The target is a glutathione S-transferase family protein from Hyphomicrobiales: MKLIWSPTSPFARKVRVAAYELGLHERLTLEALNVQPGKLNPEYATSVNPLRKIPALILDDGEAIVDSLIICDYLDALAGGDRIIPAANPERARVLTAHSIANGVIDTLVQLRYETWLRPEELRWQVWSDDLWDRVVHGLSWLEQRAGAPRDRFDLAAITTACMLGYLDLRFAGAAWREKFPALAAFEAAVRDRPSLGNTAPPQG

The starting binder is a nanobody, numbered sequentially along its chain: QVQLQESGGGLVQAGGSLRLSCAASGNTDNINVMGWYRQAPGKEREFVAAIHVLLVPNYADSVKGRFTISRDNAKNTVYLQMNSLKPEDTAVYYCASGGLEYWGQGTQVTVSS

Structure prediction before any mutation:
């Protein structure tokens, strides 16, 4: 199976961390692709992902599976199911809801990255930037309230939360999130040395 | 409900400095972003600076390098340090929450040449 990825994509990292935790990492061949606003990648759009987003998982028969959540669900099923995504409610719904919050924070941080990196300063709308930061803070606060709860396993919500915090450190190093959210800081410290996270850490800089 | 109270305005000579404060009171648990807007006579209100609870600031181009916004989360207070002031900085300065739901009464800053 081939994974379309980049070294700094937090969504691609989520899939790689999941693959490590499921014992499936060696079944992935990595193919790099740079995606960003303004790069249309027309062959990728036509043959793999019409929304031009990464990651994408290409199966041996050429079928493409997107997005990172669906790829993780595919890999969980391939490993026997009920591993990183619980099979039964209410645990399944709770894990997927927490995943959706963490994933939504990552989405919001990527938009803020593009606003501060690529959008010309004269075209920036401060109300939009404030909205995006407010969403990040609300999402982090929601996850903070739940970060100290016991877990039966290192599930998809935990994987995605770790990737979210890693992306904060990668692109928003000045953000004082550890001081504001000590339970998330403790969670990050507790999981950072897992092989799945250590082997997938984005390049510094 | 949230109340925002500015202080620190006044008259200053060009090249001088002023420090504005904005204290938030009331139900402040959901005030994650605070900032400053200004309105000069005959002009529309314009963005100056903002900062959120994670302490990353943002500035309008016209004030970058001269103004510094900071935030004390424990006091729910933001500060605007204004250096190298120009007559063009003359305006009423308003503290505002993110989304612009809450505004202070404004504080006058006047920069003489």
């Amino acid at each position: 199976m081939k994974l379309i990825w980049s070294p700094t994509s937090p969504f691609a990292r989520k899939v790689r961390v999941a693959a490590y935790e499921l014992g499936l990492h060696e079944r992935l061949t990595l193919e790099a692709l740079n995606v960003q606003p303004g790069k249309l990648n027309p062959e990728y759009a036509t043959s793999v992902n019409p929304l031009r987003k990464i990651p994408a998982l290409i199966l041996d028969d050429g079928e493409a599976i997107v997005d990172s959540l669906i790829i993780c669900d595919y890999l969980d099923a391939l490993a026997g199911g009920d591993r990183i995504i619980p099979a039964a409610n209410p645990e399944r719904a709770r894990v997927l809801t927490a995943h959706s919050i963490a994933n939504g924070v990552i989405d919001t941080l990527v938009q803020l990255r593009y606003e501060t990196w690529l959008r010309p300063e004269e075209l920036r709308w401060q109300v939009w930037s404030d909205d995006l930061w407010d969403r990040v803070v609300h999402g982090l606060s929601w996850l903070e309230q739940r970060a100290g709860a016991p877990r039966d396993r290192f599930d998809l919500a935990a994987i995605t939360t770790a990737c979210m915090l890693g992306y904060l450190d990668l692109r928003f190093a000045g953000a004082a999130w550890r001081e504001k959210f000590p339970a998330l800081a403790a969670f990050e410290a507790a999981v950072r040395d897992r092989p799945s996270l250590g082997n997938t850490a984005p390049p510094q800089g | 409900q949230v109340q925002l109270q500015e202080s620190g305005g006044g008259l200053v000579q060009a090249g001088g400095s002023l420090r504005l404060s904005c204290a938030a009171s009331g139900n402040t648990d959901n005030i994650n972003v605070m900032g400053w807007y200004r309105q000069a006579p005959g002009k529309e209100r314009e963005f100056v600076a903002a900062i959120h609870v994670l302490l990353v600031p943002n500035y309008a181009d016209s004030v970058k390098g001269r103004f510094t916004i900071s935030r004390d989360n424990a006091k729910n207070t933001v500060y605007l340090q204004m250096n190298s002031l120009k007559p063009e900085d003359t305006a009423v300065y308003y503290c505002a929450s993110g989304g612009l739901e809450y505004w202070g009464q404004g504080t006058q800053v006047t920069v003489s040449s």

All structures and binding changes here are computed predictions, not measurements.

## Trial 1: CDR2 and CDR3

The substitutions are V56L/G98T/G99A/L100G. Binder Val56 rests on target Ala175 and Leu100 on target Val127, while the glycines contribute little. The variant is predicted to outbind the starting design by far and becomes the incumbent.

Leu56 spreads across target Phe172, Gly174 and Ala175. Thr98 meets target Asp130 and Asp134, and the Ala99 backbone hydrogen-bonds to Asp130. Better coverage of both patches probably outweighs losing the Leu100 contact, though no substitution can be credited alone.

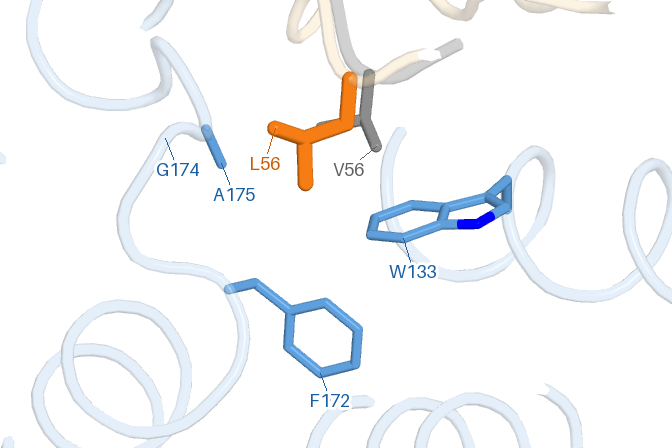
V56L beside target Trp133, Phe172, Gly174 and Ala175, with the old side chain gray, the new one orange and target residues blue. The close-ups each come from a single predicted structure, whose polar contacts are dashed; the text counts only contacts that most of the models share.

## Trial 2: Positions 55 and 99

L55K/A99P replaces a leucine lying against target Ala176 and the alanine bonded to Asp130. Predicted binding falls sharply.

Lys55 gains a salt bridge to target Glu179, but the Asp130 bond disappears, as does Thr98's contact with Asp134. Proline has no backbone NH to donate, which may explain the loss.

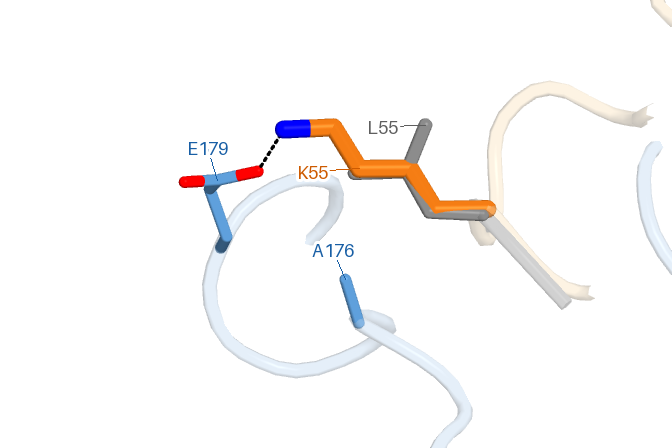
L55K with target Ala176 and Glu179.

## Trial 3: Positions 30 and 56

N30D/L56G changes Asn30 in CDR1, which grazes target Asp134 and His138, and Leu56 on the Phe172 loop. Put simply, the binder is expected to stick far less tightly.

No reliable bound arrangement emerges. Plausibly, glycine gives up the loop packing while aspartate brings negative charge near Asp134.

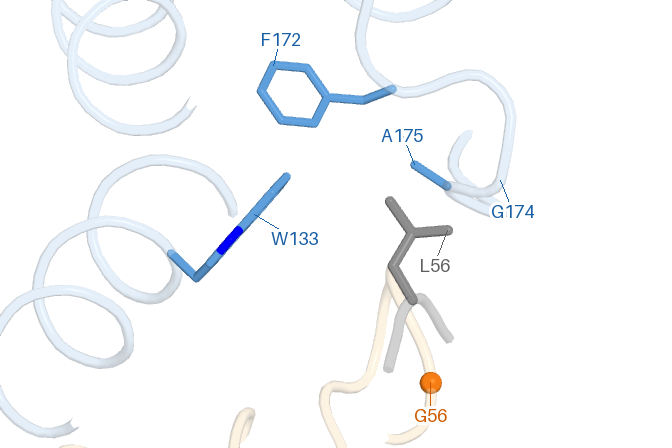
L56G with target Trp133, Phe172, Gly174 and Ala175.

## Trial 4: Positions 52 and 54

H52N/L54M alters CDR2, where His52 touches target Trp133, and Leu54 touches Trp177 and Lys180 and shares a backbone hydrogen bond with Ala176. Of the two designs, the better predicted binder is the variant, which becomes the incumbent.

Met54 keeps that bond and nestles among target Trp133, Leu140, Ala175, Trp177 and Phe181. Its flexible, unbranched chain probably suits this hydrophobic pocket. Asn52 retains the Trp133 contact and Leu56 gains one, so the benefit may be shared.

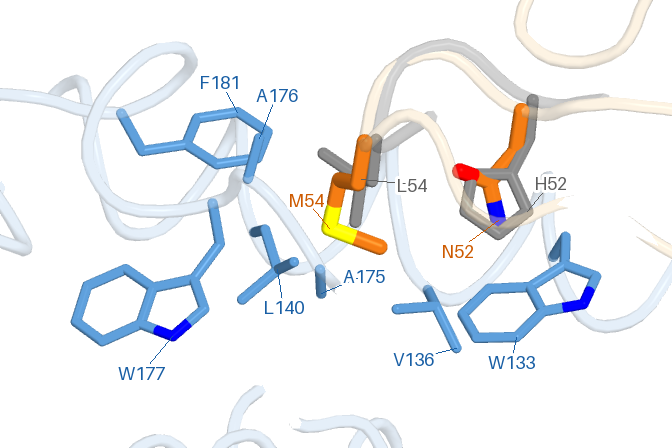
L54M and H52N with target Trp133, Leu140, Trp177 and Phe181.

## Trial 5: Positions 30 and 54

N30S/M54F changes the peripheral asparagine and the methionine in the pocket. In a word, the prediction is worse, and by a wide margin.

Phe54 keeps the pocket contacts and adds target Val137, but binder Leu55 leaves Ala176. A rigid ring may displace CDR2: touching more residues need not mean fitting better.

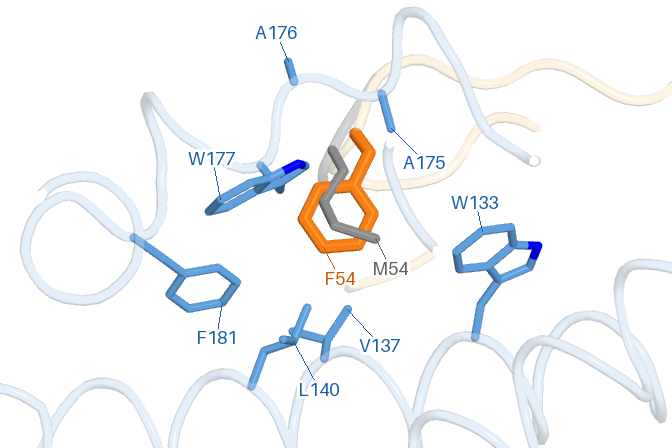
M54F with target Trp133, Val137, Leu140, Trp177 and Phe181.

## Trial 6: Positions 98 and 99

T98H/A99G replaces the threonine against target Asp130 and Asp134 and the alanine bonded to Asp130. Binding probably deteriorates, according to the model.

His98 hydrogen-bonds to Asp134 but no longer rests on Asp130, while Gly99 preserves the backbone bond. Lost packing or a floppier CDR3 could be responsible.

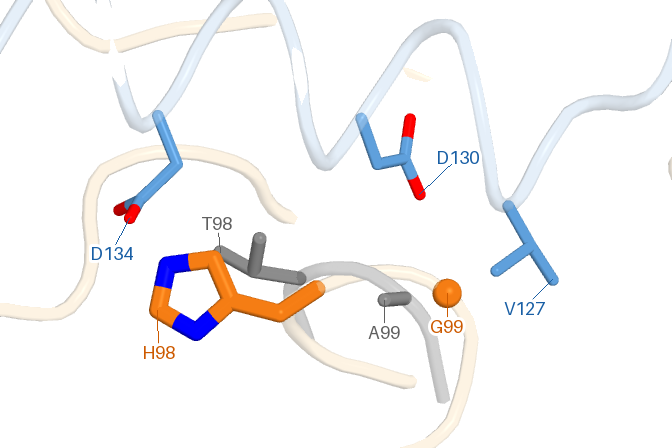
T98H and A99G with target Val127, Asp130 and Asp134.

## Trial 7: Across the binding face

V33I/M54F/N58L/A99G alters Val33 and Ala99, both at target Asp130, Met54 in the pocket, and Asn58, which hydrogen-bonds to target Gln126. The variant is predicted to underperform the incumbent badly.

The model cannot place it with confidence. Leucine's side chain cannot bond to Gln126, and Phe54 and Gly99 have each accompanied a setback, but the blame cannot be divided.

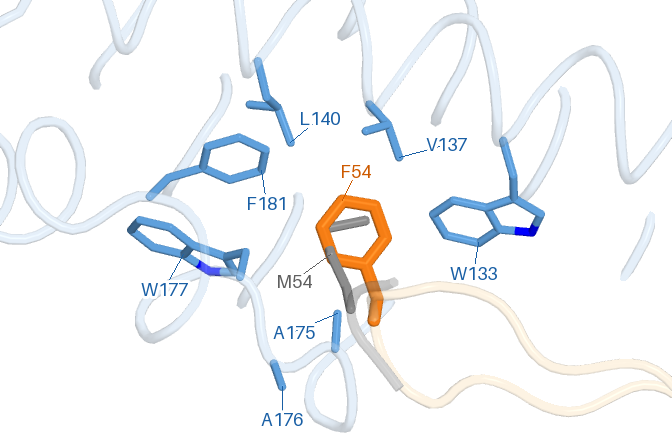
M54F amid target Trp133, Leu140, Trp177 and Phe181.

## Trial 8: All three CDRs

In N32Y/L55I/A99L/G100R, the original Asn32 hydrogen-bonds to target Asp134 and touches Val137, Leu55 lies on Ala176, Ala99 bonds to Asp130, and Gly100 skims Asp130. Computed binding is far down.

Arg100 forms a salt bridge with Asp134, but both hydrogen bonds vanish and Thr98 loses both aspartates. The bulkier residues probably disturb the close fit along this helix.

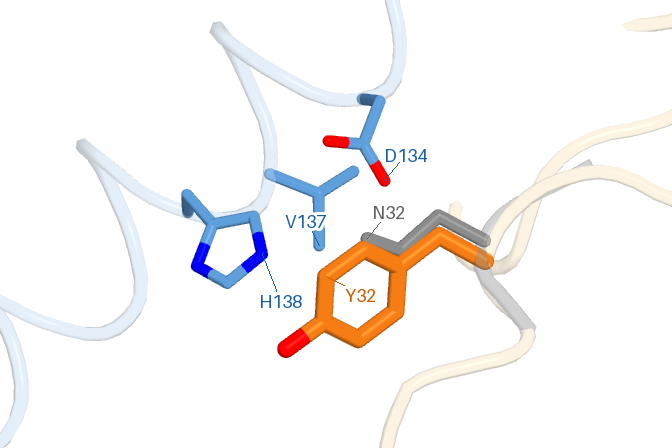
N32Y with target Asp134, Val137 and His138.

## Trial 9: Positions 30 and 55

N30S/L55F changes Asn30, at the edge of target Asp134 and His138, and Leu55 on Ala176. The binder is expected to stick less tightly.

Ser30 brushes Asp134 and Phe55 still rests on Ala176, so the contacts do not explain the decline. Because N30S also appears in trial 5, the steeper fall there points toward Phe54.

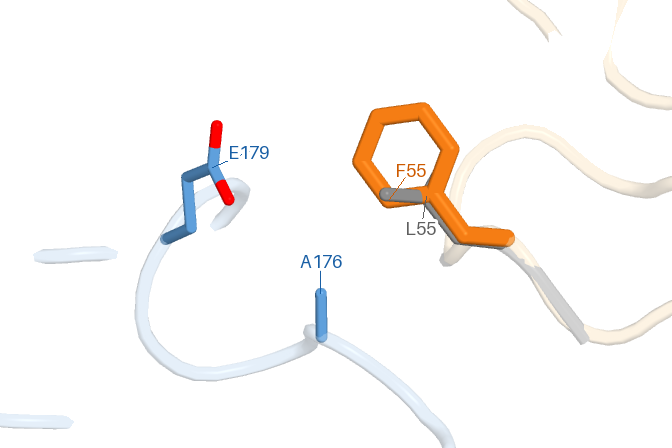
L55F with target Ala176 and Glu179.

## Trial 10: Positions 56 and 99

L56H/A99H replaces the leucine spanning target Trp133 and the Phe172 loop, and the alanine at Asp130. The incumbent is by far the better predicted binder.

No dependable complex is found. A polar ring may suit the hydrophobic patch poorly, and position 99 may lack room for histidine.

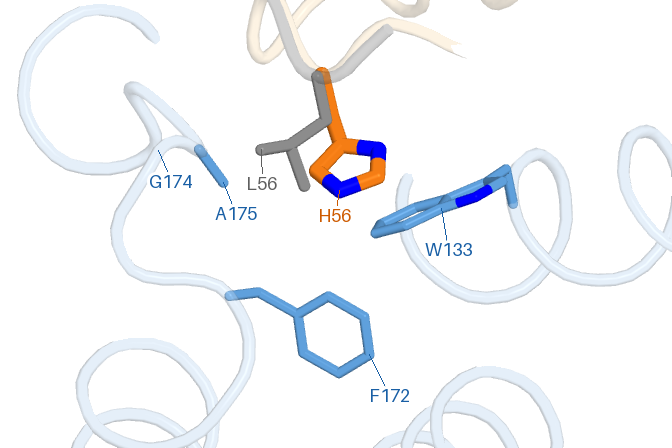
L56H with target Trp133, Phe172, Gly174 and Ala175.

## Trial 11: Positions 30 and 56 again

N30Q/L56A lengthens the asparagine near target His138 and shortens the leucine on Trp133 and the Phe172 loop. The computed verdict is much worse.

Gln30 gains a hydrogen bond to His138, but Ala56 reaches only Trp133. Binder Met54 also loses Ala175 and Leu55 loses Ala176, suggesting that Leu56 helps seat its neighbors.

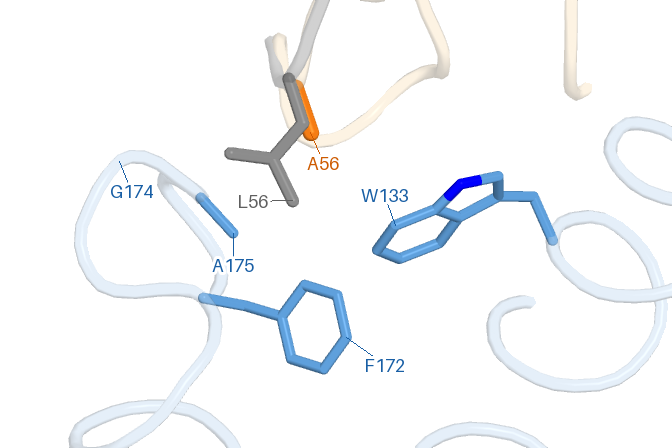
L56A with target Trp133, Phe172, Gly174 and Ala175.

## Trial 12: Positions 54, 56, 58 and 98

M54V/L56Q/N58S/T98R changes the binder's contacts with the pocket, the Phe172 loop, Gln126 and the two aspartates, respectively. Predicted binding deteriorates greatly.

The variant has no trustworthy placement. Valine is probably too short for the pocket and glutamine too polar for the loop, though neither is tested alone.

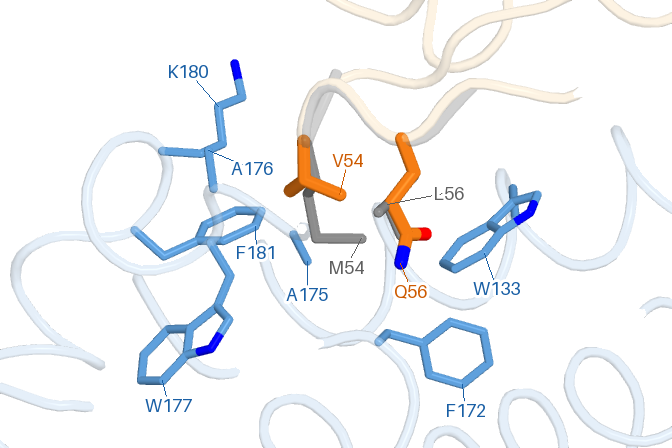
M54V and L56Q, overlaid on the incumbent's pose, with target Trp133, Phe172, Trp177 and Phe181.

## Trial 13: Positions 31 and 58

I31V/N58E changes Ile31, which has no consistent target contact, and Asn58, bonded to target Gln126. The variant is predicted to outbind the incumbent and takes its place.

The longer Glu58 hydrogen-bonds to target Gln126, Ser129 and Trp133, apparently outweighing the like charge of nearby Asp130. Val31 still makes no lasting contact, so glutamate is the likelier cause, although an indirect effect of valine remains possible.

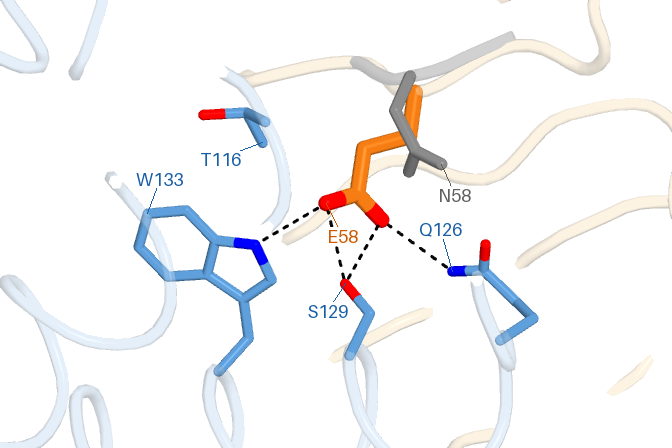
N58E with target Thr116, Gln126, Ser129 and Trp133.

## Trial 14: Positions 32 and 33

N32W/V33N replaces the asparagine at target Asp134 and Val137 and the valine against Asp130. Modelled binding drops steeply.

Trp32 touches target Val137, His138 and Ser141 and bonds to His138 instead of Asp134, while Asn33 makes only glancing contacts. Binder Asn52 loses Trp133, and Glu58 loses its bonds to Ser129 and Trp133, suggesting a shift of the whole binder.

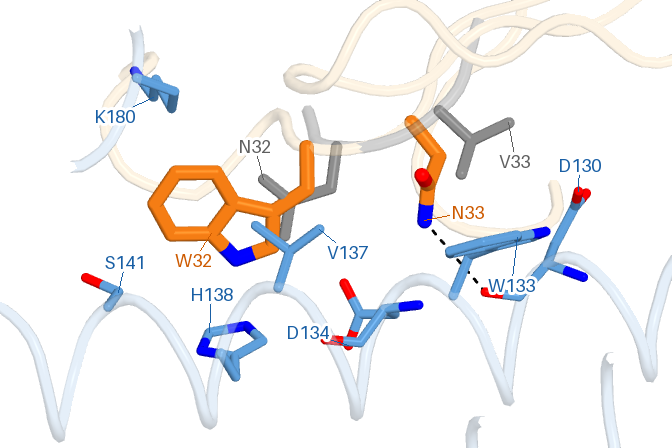
N32W and V33N with target Asp130, Asp134, Val137, His138 and Ser141.

## Trial 15: Positions 55, 58, 97 and 98

L55Q/E58H/S97W/T98V alters Leu55 on target Ala176, the triply bonded Glu58, Ser97 at the fringe of Asp130, and Thr98 on both aspartates. The binder is expected to hold on far more weakly.

Gln55 stays on Ala176, but His58 bonds only to Gln126 and Trp97 finds no stable partner. Val98 retains little contact, and Ala99 loses its Asp130 bond. Weakening both polar anchors probably accounts for the fall.

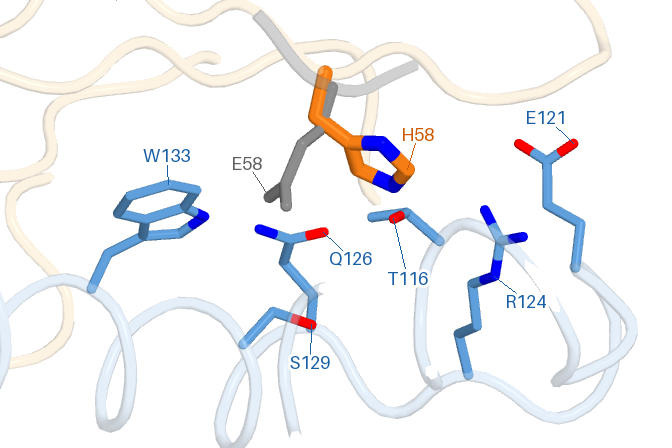
E58H with target Gln126, Ser129 and Trp133.

## Trial 16: Positions 54, 56, 58 and 98 again

M54L/L56V/E58N/T98P restores the starting residues at the pocket, the Phe172 loop and Gln126, and replaces the threonine on the aspartates. The prediction strongly favors the incumbent.

Leu54 misses target Leu140 and Phe181, Val56 misses Phe172 and Gly174, Asn58 bonds only to Gln126, and Pro98 has no lasting contact. The three reversions fit the idea that reach matters, although proline confounds the comparison.

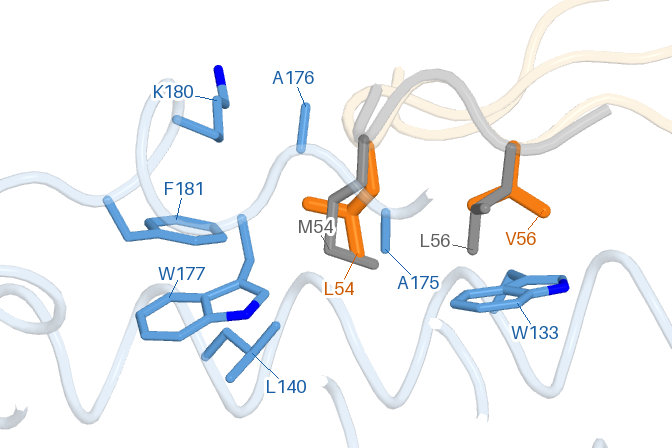
M54L and L56V with target Trp133, Leu140, Ala175, Trp177 and Phe181.

## Trial 17: Positions 53 and 98

V53L/T98A changes the valine against target Val137 and Lys180 and the threonine against Asp130 and Asp134. The modelled result is far worse.

Leu53 keeps only Lys180, and Ala98 loses both aspartates. Binder Asn32 gains a bond to His138, but Glu58 loses Trp133 and Ala99 loses Asp130. Threonine may help position CDR3, though the larger Leu53 could also unsettle the fit.

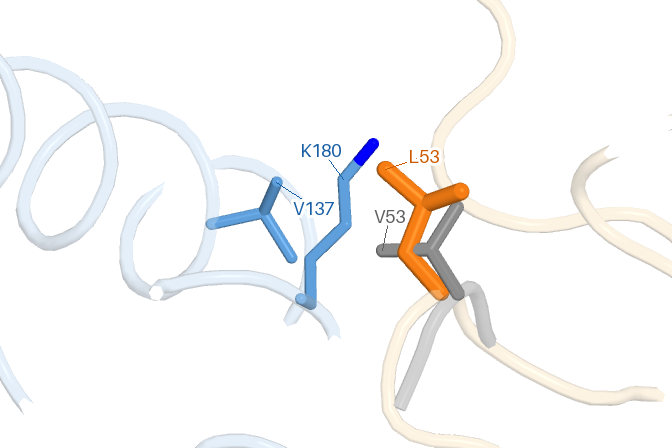
V53L with target Val137 and Lys180.

## What the target wants

The best design overall comes from trial 13 and carries I31V/H52N/L54M/V56L/N58E/G98T/G99A/L100G. Its interface is confidently modelled, and its predicted binding is far better than the starting design's.

Its sequence is: QVQLQESGGGLVQAGGSLRLSCAASGNTDNVNVMGWYRQAPGKEREFVAAINVMLLPEYADSVKGRFTISRDNAKNTVYLQMNSLKPEDTAVYYCASTAGEYWGQGTQVTVSS

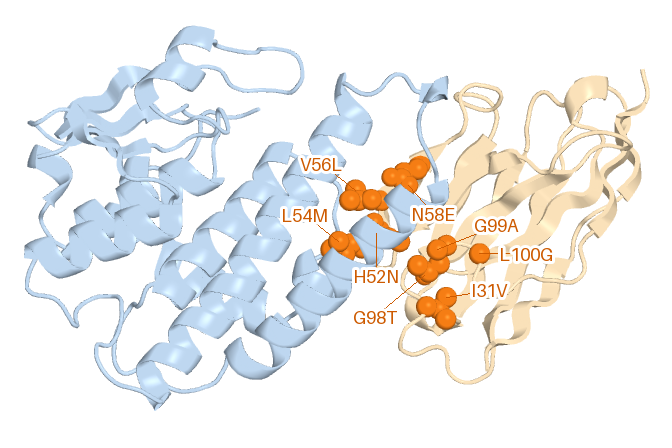
The final complex, with the target pale blue, the binder pale orange and side chains that differ from the start as orange spheres.

The predictions favor a closely fitted, hydrophobic CDR2. Binder position 54 suits a flexible methionine among target Trp133, Leu140, Trp177 and Phe181, with its backbone bonded to Ala176. Position 56 suits a leucine spanning Trp133 and the Phe172 loop, supported by binder Val53 and Leu55.

Along the target helix, they favor glutamate at binder position 58, reaching Gln126, Ser129 and Trp133. Compact residues suit the rest: binder Asn32 bonded to Asp134, Val33 against Asp130, Thr98 against both aspartates, and Ala99 offering its backbone to Asp130.

They disfavor variants with phenylalanine or shorter side chains at 54, small or polar residues at 56, aromatic rings at 32, and proline or bulk at 98 and 99. A new salt bridge does not appear to repay the loss of existing packing and hydrogen bonds. Because every trial combines substitutions, these preferences remain inferences.